# Side-chain requirements for an antibody Fv against a SnoaL-like protein

A surface built from helices, strands and glycine-containing loops poses a mixed chemical problem. Its nonpolar side chains can be buried with profit, but any charged group or exposed peptide bond covered along with them loses water and needs a new partner. The site considered here, on a SnoaL-like domain-containing protein from Actinomycetes, combined all of these features.

Target sequence: MNEDHPAVRAGRASQAAASGHDKEAWLDLFAEDGVVEDPVGPSGFDPEGKGHHGREEIAAFYDKTIGVAESLEFRFGDGFACGNEVAFTGLIRTSIGGHIIDAEGVFTYKVDDAGKIVALRAFWEVDRAMATARPA

Starting antibody Fv: VH: QVQLVQSGAEVKKPGSSVKVSCKASGYTSNSYISSWVRQAPGQGLEYLGYIILINGVANYNDKFKGRVTITADKSTSTAYMELSSLRSEDTAVYYCARNDISNYYDDSFVWGQGTMVTVSS VL: DVVMTQSPLSLPVTLGQPASISCRSSQSLLVSNGNSSLYWFQQRPGQSPRRLIYKASNRFSGVPDRFSGSGSGTDFTLKISRVEAEDVGVYYCMQALKAIYTFGQGTKLEIK

Predicted complex (target, then binder):
């Protein structure tokens, strides 16, 4: 039931495309004017905290993050769907440079009427995630 | 822009220990590892081990098993490598390097200037 | 252990000519994202190593475009399209798939 919600379906598709390292499939999930904030706010991934807007910036974000990751595993629980949005809780387990890092947080997706992602917003703390780093 | 400055050259006798320091300046990330690499005269690069600064997890090349210890002091942004039971074949330049395990280009693999350690009787 | 093997170990080159350095790993460095965890470093005489290439084919910021990397899995190549005097030094490949990283033996590039 929850899995048929448009935002839940978009979130699951995003997770599958990311873990499969399918850049074109992942980019195609976004609306033309979509935005990615991951993590939300200023960070090494987004120094000004303004988000990645539109296909070109979202593609650059992919290349610096998903594309660098040697593997990605989404360990999300249930999604909480409201209106045209969903929030997932859980963690993303990333393998990079022979190490594993767990980014635990809240991951939200907002879709338009066509089911395209207009906003992907991930709430996780960089220092907390890096504290989990260990050899793979 | 991160800079790594290492402690000065050392002359040691066989059987003693050496502790080389590596201080970072301009560094603001907690997501890096501090690596140690050595180079004997006329030889190639050899990885000794590393420490993850944020959690203190260290790992070592088995070749140096029991002789190398890598530590860090987060308050001074300084990493240390100690090599014990020194032999003449430990004569080398010892480099520190830092890389961000979440970002492999921009600031990754920044190298210190090297510290010459000479082991002779 | 992942063993990295470079060829040649000594490479004399005429200024302005291309150079090519081979690196082979004892096991595949390919990861699930399609990249290979292979790096190239340059060490000029009397200096610390300097980063050149990451993920087999990507130049680090500030590296001249005459340097290029290629290859995947177990076989990799560093090319310099036109050797300059400042390119003299030793070149190392390094694997980063396993978290005790290992280097090739080095290739000494000299101007003849």
């Amino acid at each position: 039931m929850n899995e048929d919600h448009p935002a839940v379906r978009a979130g699951r598709a995003s997770q599958a495309a990311a873990s499969g390292h399918d850049k074109e499939a992942w980019l195609d999930l976004f609306a033309e004017d979509g935005v990615v904030e991951d993590p939300v706010g200023p960070s090494g991934f987004d120094p000004e905290g303004k988000g990645h807007h539109g296909r070109e910036e979202i593609a650059a974000f992919y290349d610096k993050t998903i594309g660098v990751a040697e593997s990605l595993e989404f360990r999300f629980g249930d999604g909480f769907a409201c209106g045209n949005e969903v929030a997932f809780t859980g963690l993303i387990r990333t393998s990079i440079g022979g190490h594993i890092i767990d980014a635990e947080g809240v991951f939200t997706y907002k879709v338009d009427d066509a089911g395209k992602i207009v906003a992907l917003r991930a709430f996780w703390e960089v220092d907390r995630a890096m504290a989990t780093a260990r050899p793979a | 822009q991160v800079q790594l400055v290492q402690s000065g050259a050392e002359v040691k006798k066989p059987g003693s220990s050496v502790k080389v320091s590596c201080k970072a300046s301009g560094y603001t990330s907690n997501s890096y590892i501090s690596s140690w690499v050595r180079q004997a005269p006329g030889q190639g690069l050899e990885y000794l081990g590393y420490i993850i600064l944020i959690n203190g997890v260290a790992n070592y090349n088995d070749k140096f098993k029991g002789r190398v210890t890598i530590t860090a002091d987060k308050s001074t942004s300084t990493a240390y490598m100690e090599l014990s039971s020194l032999r003449s074949e430990d004569t080398a330049v010892y480099y520190c390097a830092r890389n961000d395990i979440s970002n492999y280009y921009d600031d990754s693999f920044v190298w210190g200037q090297g510290t010459m350690v000479t082991v002779s009787s | 252990d992942v063993v990295m093997t470079q060829s040649p170990l000594s490479l004399p080159v005429t200024l302005g000519q291309p150079a090519s350095i081979s690196c082979r790993s004892s096991q595949s460095l390919l990861v699930s994202n399609g990249n290979s965890s292979l790096y190239w470093f340059q060490q000029r005489p009397g200096q610390s190593p300097r980063r050149l290439i990451y993920k087999a084919s990507n130049r680090f910021s500030g590296v001249p475009d005459r340097f290029s990397g290629s290859g995947s899995g177990t076989d990799f190549t560093l090319k310099i399209s036109r050797v300059e005097a400042e390119d003299v030094g030793v070149y190392y490949c390094m694997q980063a798939l396993k978290a005790i990283y290992t280097f090739g033996q080095g290739t000494k590039l000299e101007i003849k």

All structures and outcomes below came from a model that predicts structure, and none was verified by experiment. Residues were numbered sequentially along each chain, without an antibody numbering scheme. At each step a script introduced one or more mutations into the reference, the best design up to that point, and the variant was compared with it.

## Step 1: Light-chain Ser32→His

The light-chain mutation Ser32→His, in CDR-L1, left computed binding about the same, and the starting design remained the reference. Serine had bonded to the backbone of target Glu70 through both its main chain and its hydroxyl. Histidine kept the main-chain hydrogen bond and rested against target Ser71. Nearby, light-chain Asn33 gained a backbone bond to target Glu70 while light-chain Ser37 lost its bond to that residue, so gains and losses may have cancelled.

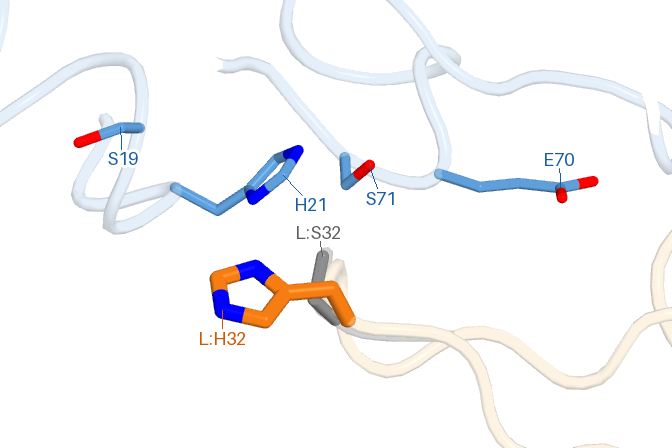
Light-chain Ser32→His, with the old side chain in gray, the new one in orange, and target Ser19, His21, Glu70 and Ser71 in blue. Throughout, dashed lines are the polar contacts of just the one model drawn; the description keeps to bonds found in a majority of the models.

## Step 2: Light-chain Leu97→Ser

With light-chain Leu97→Ser in CDR-L3, the design ranked about level with the reference, and the mutation was not kept. Both residues only grazed target Gly98, which suggested that the leucine had buried little target surface.

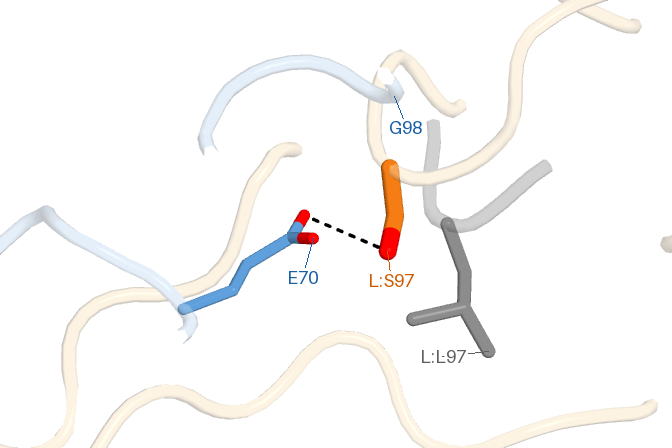
Light-chain Leu97→Ser, shown with target Glu70 and Gly98.

## Step 3: Heavy-chain Asn55→Tyr and Asn59→Gly, light-chain Asn35→Ser

Heavy-chain Asn55→Tyr and Asn59→Gly in CDR-H2, combined with light-chain Asn35→Ser in CDR-L1, were predicted to destabilize the complex severely and were discarded. In the reference, heavy-chain Asn55 had hydrogen-bonded to the backbone of target Ala131 and Ala133, and light-chain Asn35 to that of target Gly67, whereas heavy-chain Asn59 scarcely reached target Pro135. The variant could not be placed reliably on the target. Loss of the amide bonds to the backbone was a plausible cause, but no single mutation could be blamed.

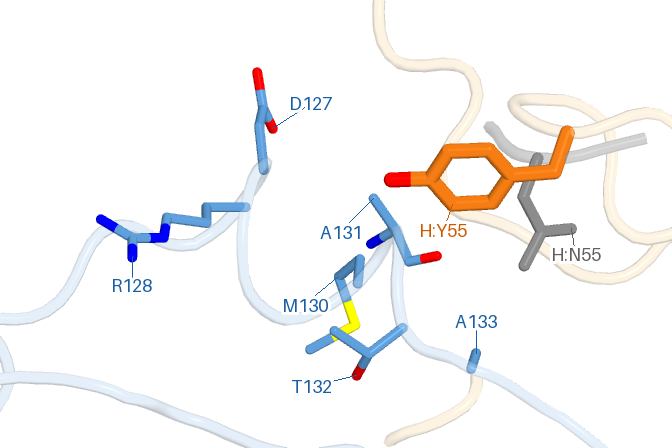
Heavy-chain Asn55→Tyr, with the variant laid onto the reference pose near target Ala131, Thr132 and Ala133.

## Step 4: Heavy-chain Ser31→Tyr

Computed binding went up sharply with heavy-chain Ser31→Tyr in CDR-H1, and this variant became the reference. Serine had touched only target Met130. Tyrosine lay across Val126, Asp127 and Met130 of a target helix and hydrogen-bonded to the aspartate. Its ring probably suited the nonpolar valine and methionine, while its hydroxyl offered a partner for the acid. Elsewhere, heavy-chain Asn55 settled against target Ala131 and light-chain Ser32 bonded to target His21, although light-chain Ser37 lost its bond to target Glu70.

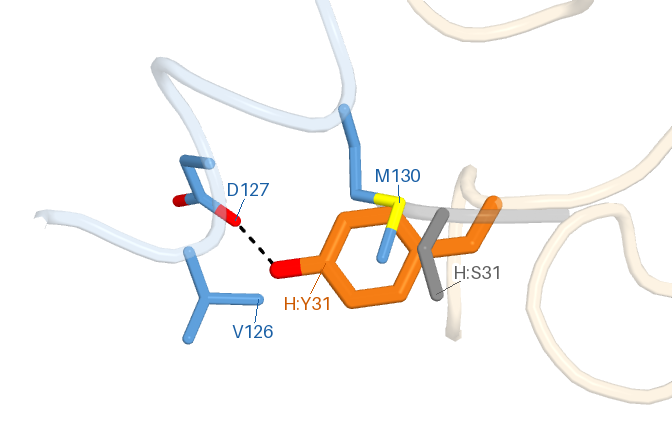
Heavy-chain Ser31→Tyr beside target Val126, Asp127 and Met130.

## Step 5: Light-chain Asn33→Gln

Light-chain Asn33→Gln, in CDR-L1, was computed to be unfavorable and was dropped. Asparagine had leaned on target His21 and hydrogen-bonded to the backbone of target Gly67, Val68 and Ala69. Glutamine made only glancing contact with target His21, Tyr62 and Gly67. The extra methylene apparently carried the amide out of register with the backbone, and new packing by heavy-chain Tyr104 and Tyr105 did not make up the difference.

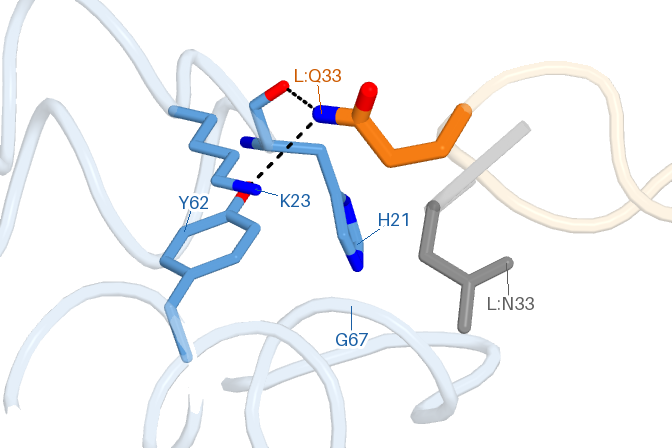
Light-chain Asn33→Gln, with the old binder laid onto the new pose near target His21, Lys23, Tyr62 and Gly67.

## Step 6: Heavy-chain Tyr31→Asp

The heavy-chain Tyr31→Asp variant ranked far worse, so tyrosine stayed. Aspartate retained contact with target Met130 but lost target Val126 and Asp127, and the bond from light-chain Ser32 to target His21 also disappeared. Like serine, aspartate seemed too short to span this helical patch, and its charge may additionally have been repelled by target Asp127.

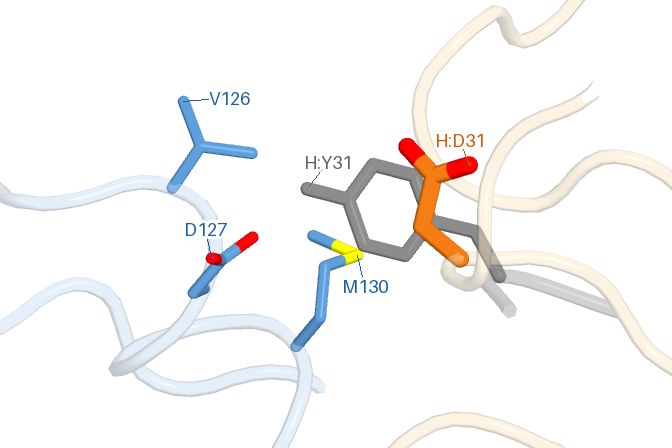
Heavy-chain Tyr31→Asp, shown with target Val126, Asp127 and Met130.

## Step 7: Heavy-chain Tyr31→Asn, light-chain Ser32→Leu and Asn33→Ser

When heavy-chain Tyr31→Asn was combined with light-chain Ser32→Leu and Asn33→Ser, computed binding went down steeply, and the reference was retained. Heavy-chain Asn31 reached only target Met130. Light-chain Leu32 kept the main-chain bond to target Glu70 and touched target Ser71, but lacked serine's side-chain bonds. Light-chain Ser33 still met target His21 and the Ala69 backbone while losing Gly67 and Val68, although light-chain Asn35 picked up target Gly67. Contacts thinned on both chains, and the cost could not be apportioned.

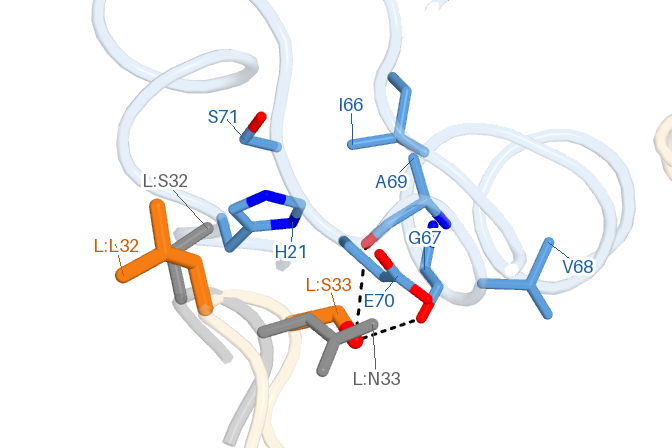
Light-chain Asn33→Ser and Ser32→Leu beside target His21 and the stretch from Ile66 to Ser71.

## Step 8: Heavy-chain Tyr50→Met

Heavy-chain Tyr50→Met, in CDR-H2, was computed to be roughly neutral and was not carried forward. Methionine preserved the packing against target His99 but gave up tyrosine's hydrogen bond to it. Heavy-chain Ile52 gained contact with target His99 and Arg134, and heavy-chain Asn59 with target Pro135, while heavy-chain Ile54 lost target Ala131. Either the hydrogen bond contributed little or the redistributed packing replaced it.

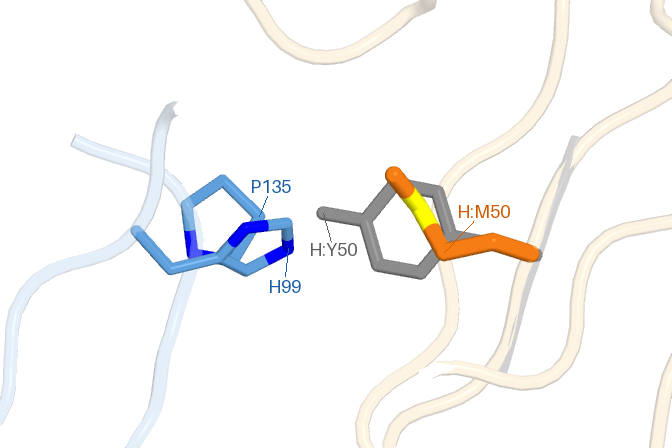
Heavy-chain Tyr50→Met near target His99 and Pro135.

## Step 9: Heavy-chain Asn55→Phe

On its own, heavy-chain Asn55→Phe was predicted to destabilize the complex greatly, and it was rejected. Asparagine had rested on target Ala131 and bonded to the backbone there and at Ala133, whereas the variant had no dependable binding pose. A phenyl ring cannot supply those bonds and needs more room. Together with the tyrosine variant in step 3, this suggested that the position called for a compact polar group.

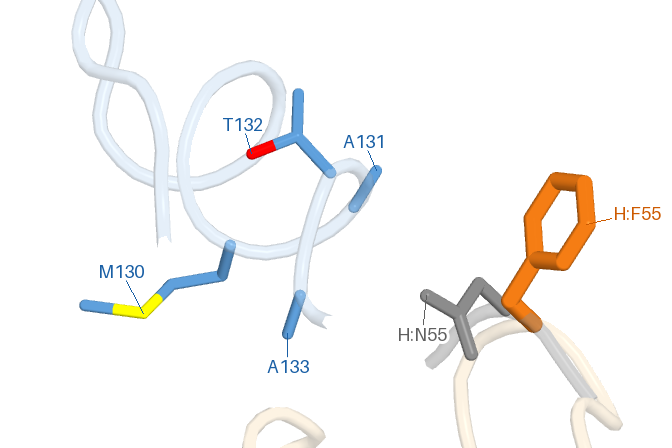
Heavy-chain Asn55→Phe, with the variant laid onto the reference pose beside target Met130, Ala131, Thr132 and Ala133.

## Step 10: Heavy-chain Ile101→Val

Computed binding went down with heavy-chain Ile101→Val in CDR-H3, leaving the reference in place. Isoleucine had contacted both Ile101 and Met130 of the target, but valine, one carbon smaller, lost the methionine. Several contacts shifted elsewhere, including a new backbone bond between light-chain Ala96 and target Gly98 and lost packing between heavy-chain Ile54 and target Ala131. Poorer filling of a hydrophobic space was the simplest interpretation.

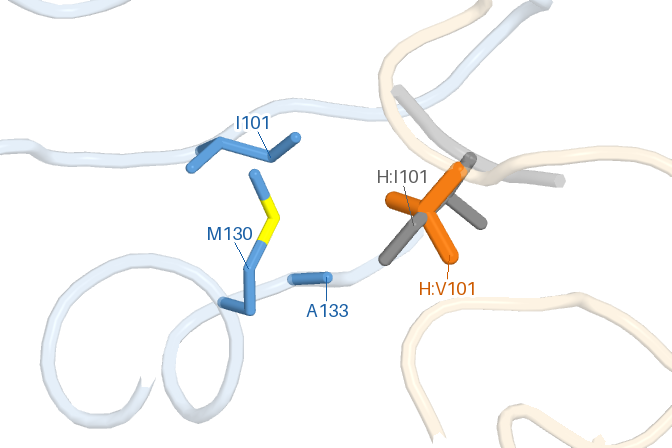
Heavy-chain Ile101→Val, shown with target Ile101, Met130 and Ala133.

## Step 11: Light-chain Ser37→Lys

The CDR-L1 mutation light-chain Ser37→Lys was computed to be strongly unfavorable and was set aside. Serine had lain at the edge of contact with target Glu70, whereas lysine packed against it and formed a salt bridge. Heavy-chain Ile52 also gained contact with target His99. These contacts did not explain the result, though in general a salt bridge need not repay the cost of stripping water from its charges.

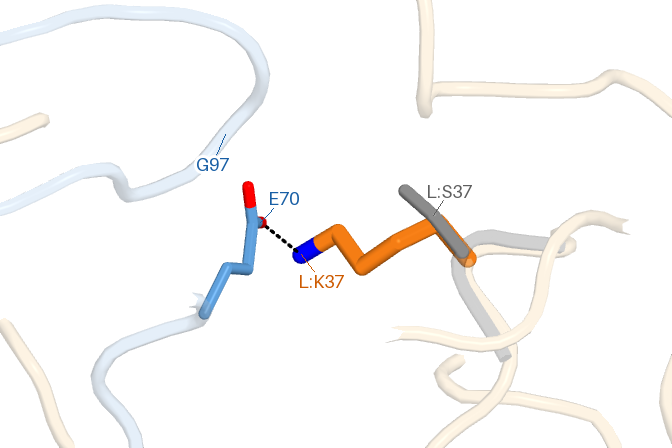
Light-chain Ser37→Lys near target Glu70 and Gly97.

## Step 12: Heavy-chain Tyr31→Lys and Tyr50→Thr, light-chain Asn33→Leu

A variant carrying heavy-chain Tyr31→Lys and Tyr50→Thr with light-chain Asn33→Leu ranked worse and was not adopted. Lysine touched target Met130 but formed no salt bridge to target Asp127. Neither threonine nor leucine held a persistent contact, so their predecessors' bonds to target His99 and the Gly67–Ala69 backbone were lost. New contacts from light-chain Ala96 and Tyr101 to target Gly98 and Gly97 may have softened the loss, but the individual effects were not separable.

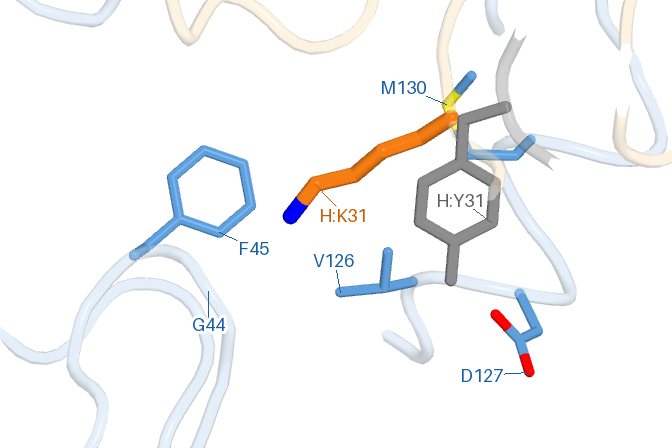
Heavy-chain Tyr31→Lys, shown with target Gly44, Phe45, Val126, Asp127 and Met130.

## Step 13: Light-chain Leu97→Trp

Light-chain Leu97→Trp made no appreciable difference to computed binding, and leucine was retained. Despite its size, tryptophan merely brushed target Gly98. The light chain gained hydrogen bonds to target Glu70 and Val68 and lost its bond to target His21. Since serine, leucine and tryptophan ranked alike, this side chain probably lay outside the working interface.

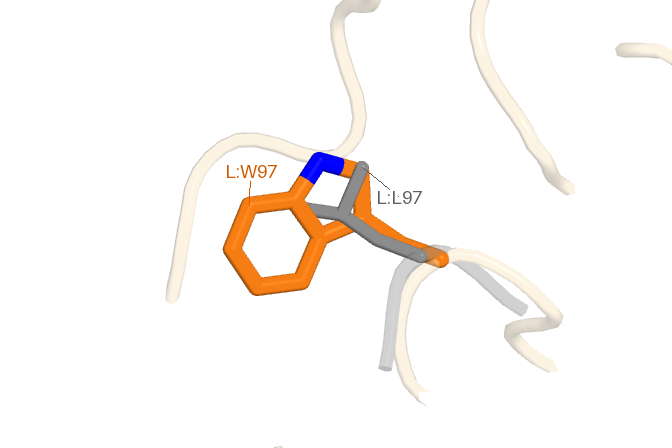
Light-chain Leu97→Trp, with no target residue near enough to be drawn.

## Step 14: Light-chain Ala99→Phe

A large destabilization of the complex was predicted for light-chain Ala99→Phe in CDR-L3, which was discarded. Alanine had sat just within reach of target Gly98, His99 and Pro135, and phenylalanine made no lasting contact. The loss of such marginal contacts hardly accounted for the outcome. The ring may have been too bulky for the loop's arrangement against the target.

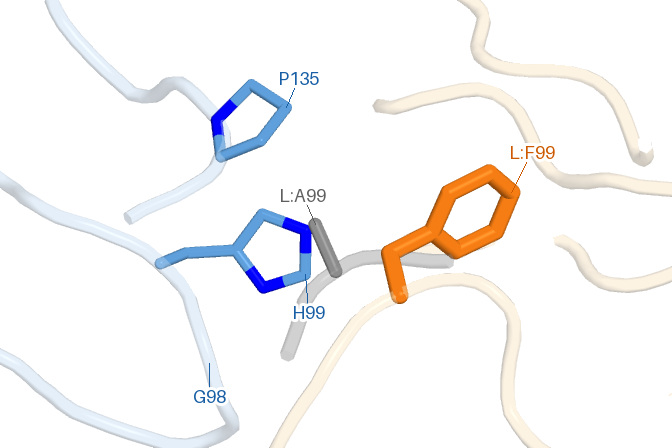
Light-chain Ala99→Phe near target Gly98, His99 and Pro135.

## Step 15: Heavy-chain Ile33→Leu, light-chain Ser32→Gly and Ala96→Ile

Heavy-chain Ile33→Leu with light-chain Ser32→Gly and Ala96→Ile ranked better, and all three mutations entered the reference. In CDR-H1, leucine lay against target His99 as isoleucine had. Glycine lacked serine's hydroxyl but bonded to target His21 and Glu70 through its main chain. In CDR-L3, isoleucine pressed against target Gly97, which alanine had hardly reached. Covering this glycine loop may have helped, although none of the mutations was tested alone.

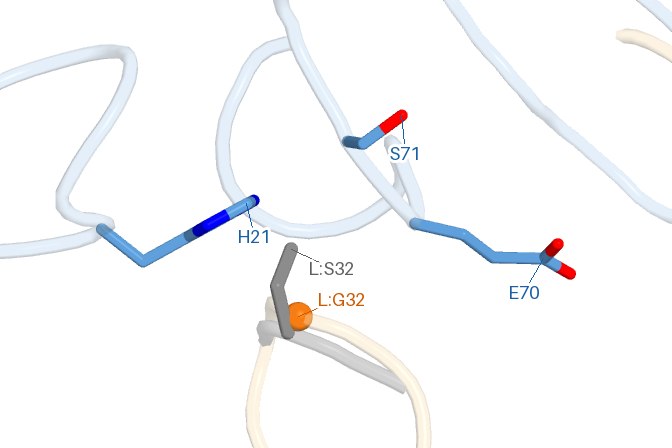
Light-chain Ser32→Gly beside target His21, Glu70 and Ser71.

## Step 16: Heavy-chain Ile101→Leu

Heavy-chain Ile101→Leu was predicted to stabilize the complex, and the variant became the reference. In the preceding design, isoleucine had packed against target Met130, whereas leucine met target His99. Because the two are isomers, the gain probably reflected shape. Taken with the valine result, it suggested that both sufficient nonpolar volume and the position of the branch mattered.

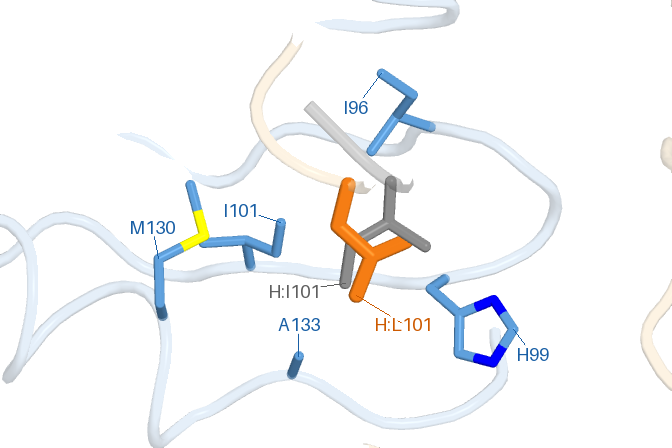
Heavy-chain Ile101→Leu among target Ile96, His99, Ile101, Met130 and Ala133.

## The resulting design

The best design of the series carried heavy-chain Ser31→Tyr, Ile33→Leu and Ile101→Leu together with light-chain Ser32→Gly and Ala96→Ile. It ranked far better than the starting Fv, and its interface was predicted with confidence.

Final sequence: VH: QVQLVQSGAEVKKPGSSVKVSCKASGYTSNYYLSSWVRQAPGQGLEYLGYIILINGVANYNDKFKGRVTITADKSTSTAYMELSSLRSEDTAVYYCARNDLSNYYDDSFVWGQGTMVTVSS VL: DVVMTQSPLSLPVTLGQPASISCRSSQSLLVGNGNSSLYWFQQRPGQSPRRLIYKASNRFSGVPDRFSGSGSGTDFTLKISRVEAEDVGVYYCMQILKAIYTFGQGTKLEIK

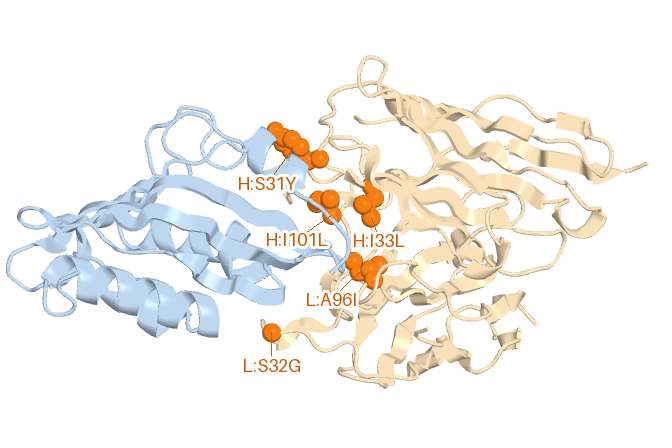
The whole final complex, with the target in pale blue, the binder in pale orange and the side chains that differ from the start as orange spheres.

## What the predictions favored at this site

The predictions favored nonpolar packing around target Met130 and His99. At heavy-chain position 31, tyrosine alone among the residues tried spanned target Val126, Asp127 and Met130. Heavy-chain position 101 favored leucine over isoleucine, and isoleucine over valine. That leucine joined heavy-chain Leu33 and Tyr50 around target His99, with methionine an acceptable substitute for Tyr50. Heavy-chain Ile52, Ile54, Asn103 and Tyr104 also contacted the target in the final model but were never varied.

Where the target exposed its backbone, short amides were preferred: heavy-chain Asn55 for target Ala131 and Ala133, and light-chain Asn33 for target Gly67 to Ala69. Light-chain position 32 bonded to target Glu70 through its main chain with every residue tried. Glycine there and isoleucine at light-chain position 96 were supported only as part of a combination, and light-chain position 97 was indifferent to size.

The predictions argued against aromatic rings at heavy-chain position 55, phenylalanine at light-chain position 99, a longer amide at light-chain position 33 and short polar residues at heavy-chain position 31. They also disfavored lysine at light-chain position 37, even though it paired with target Glu70.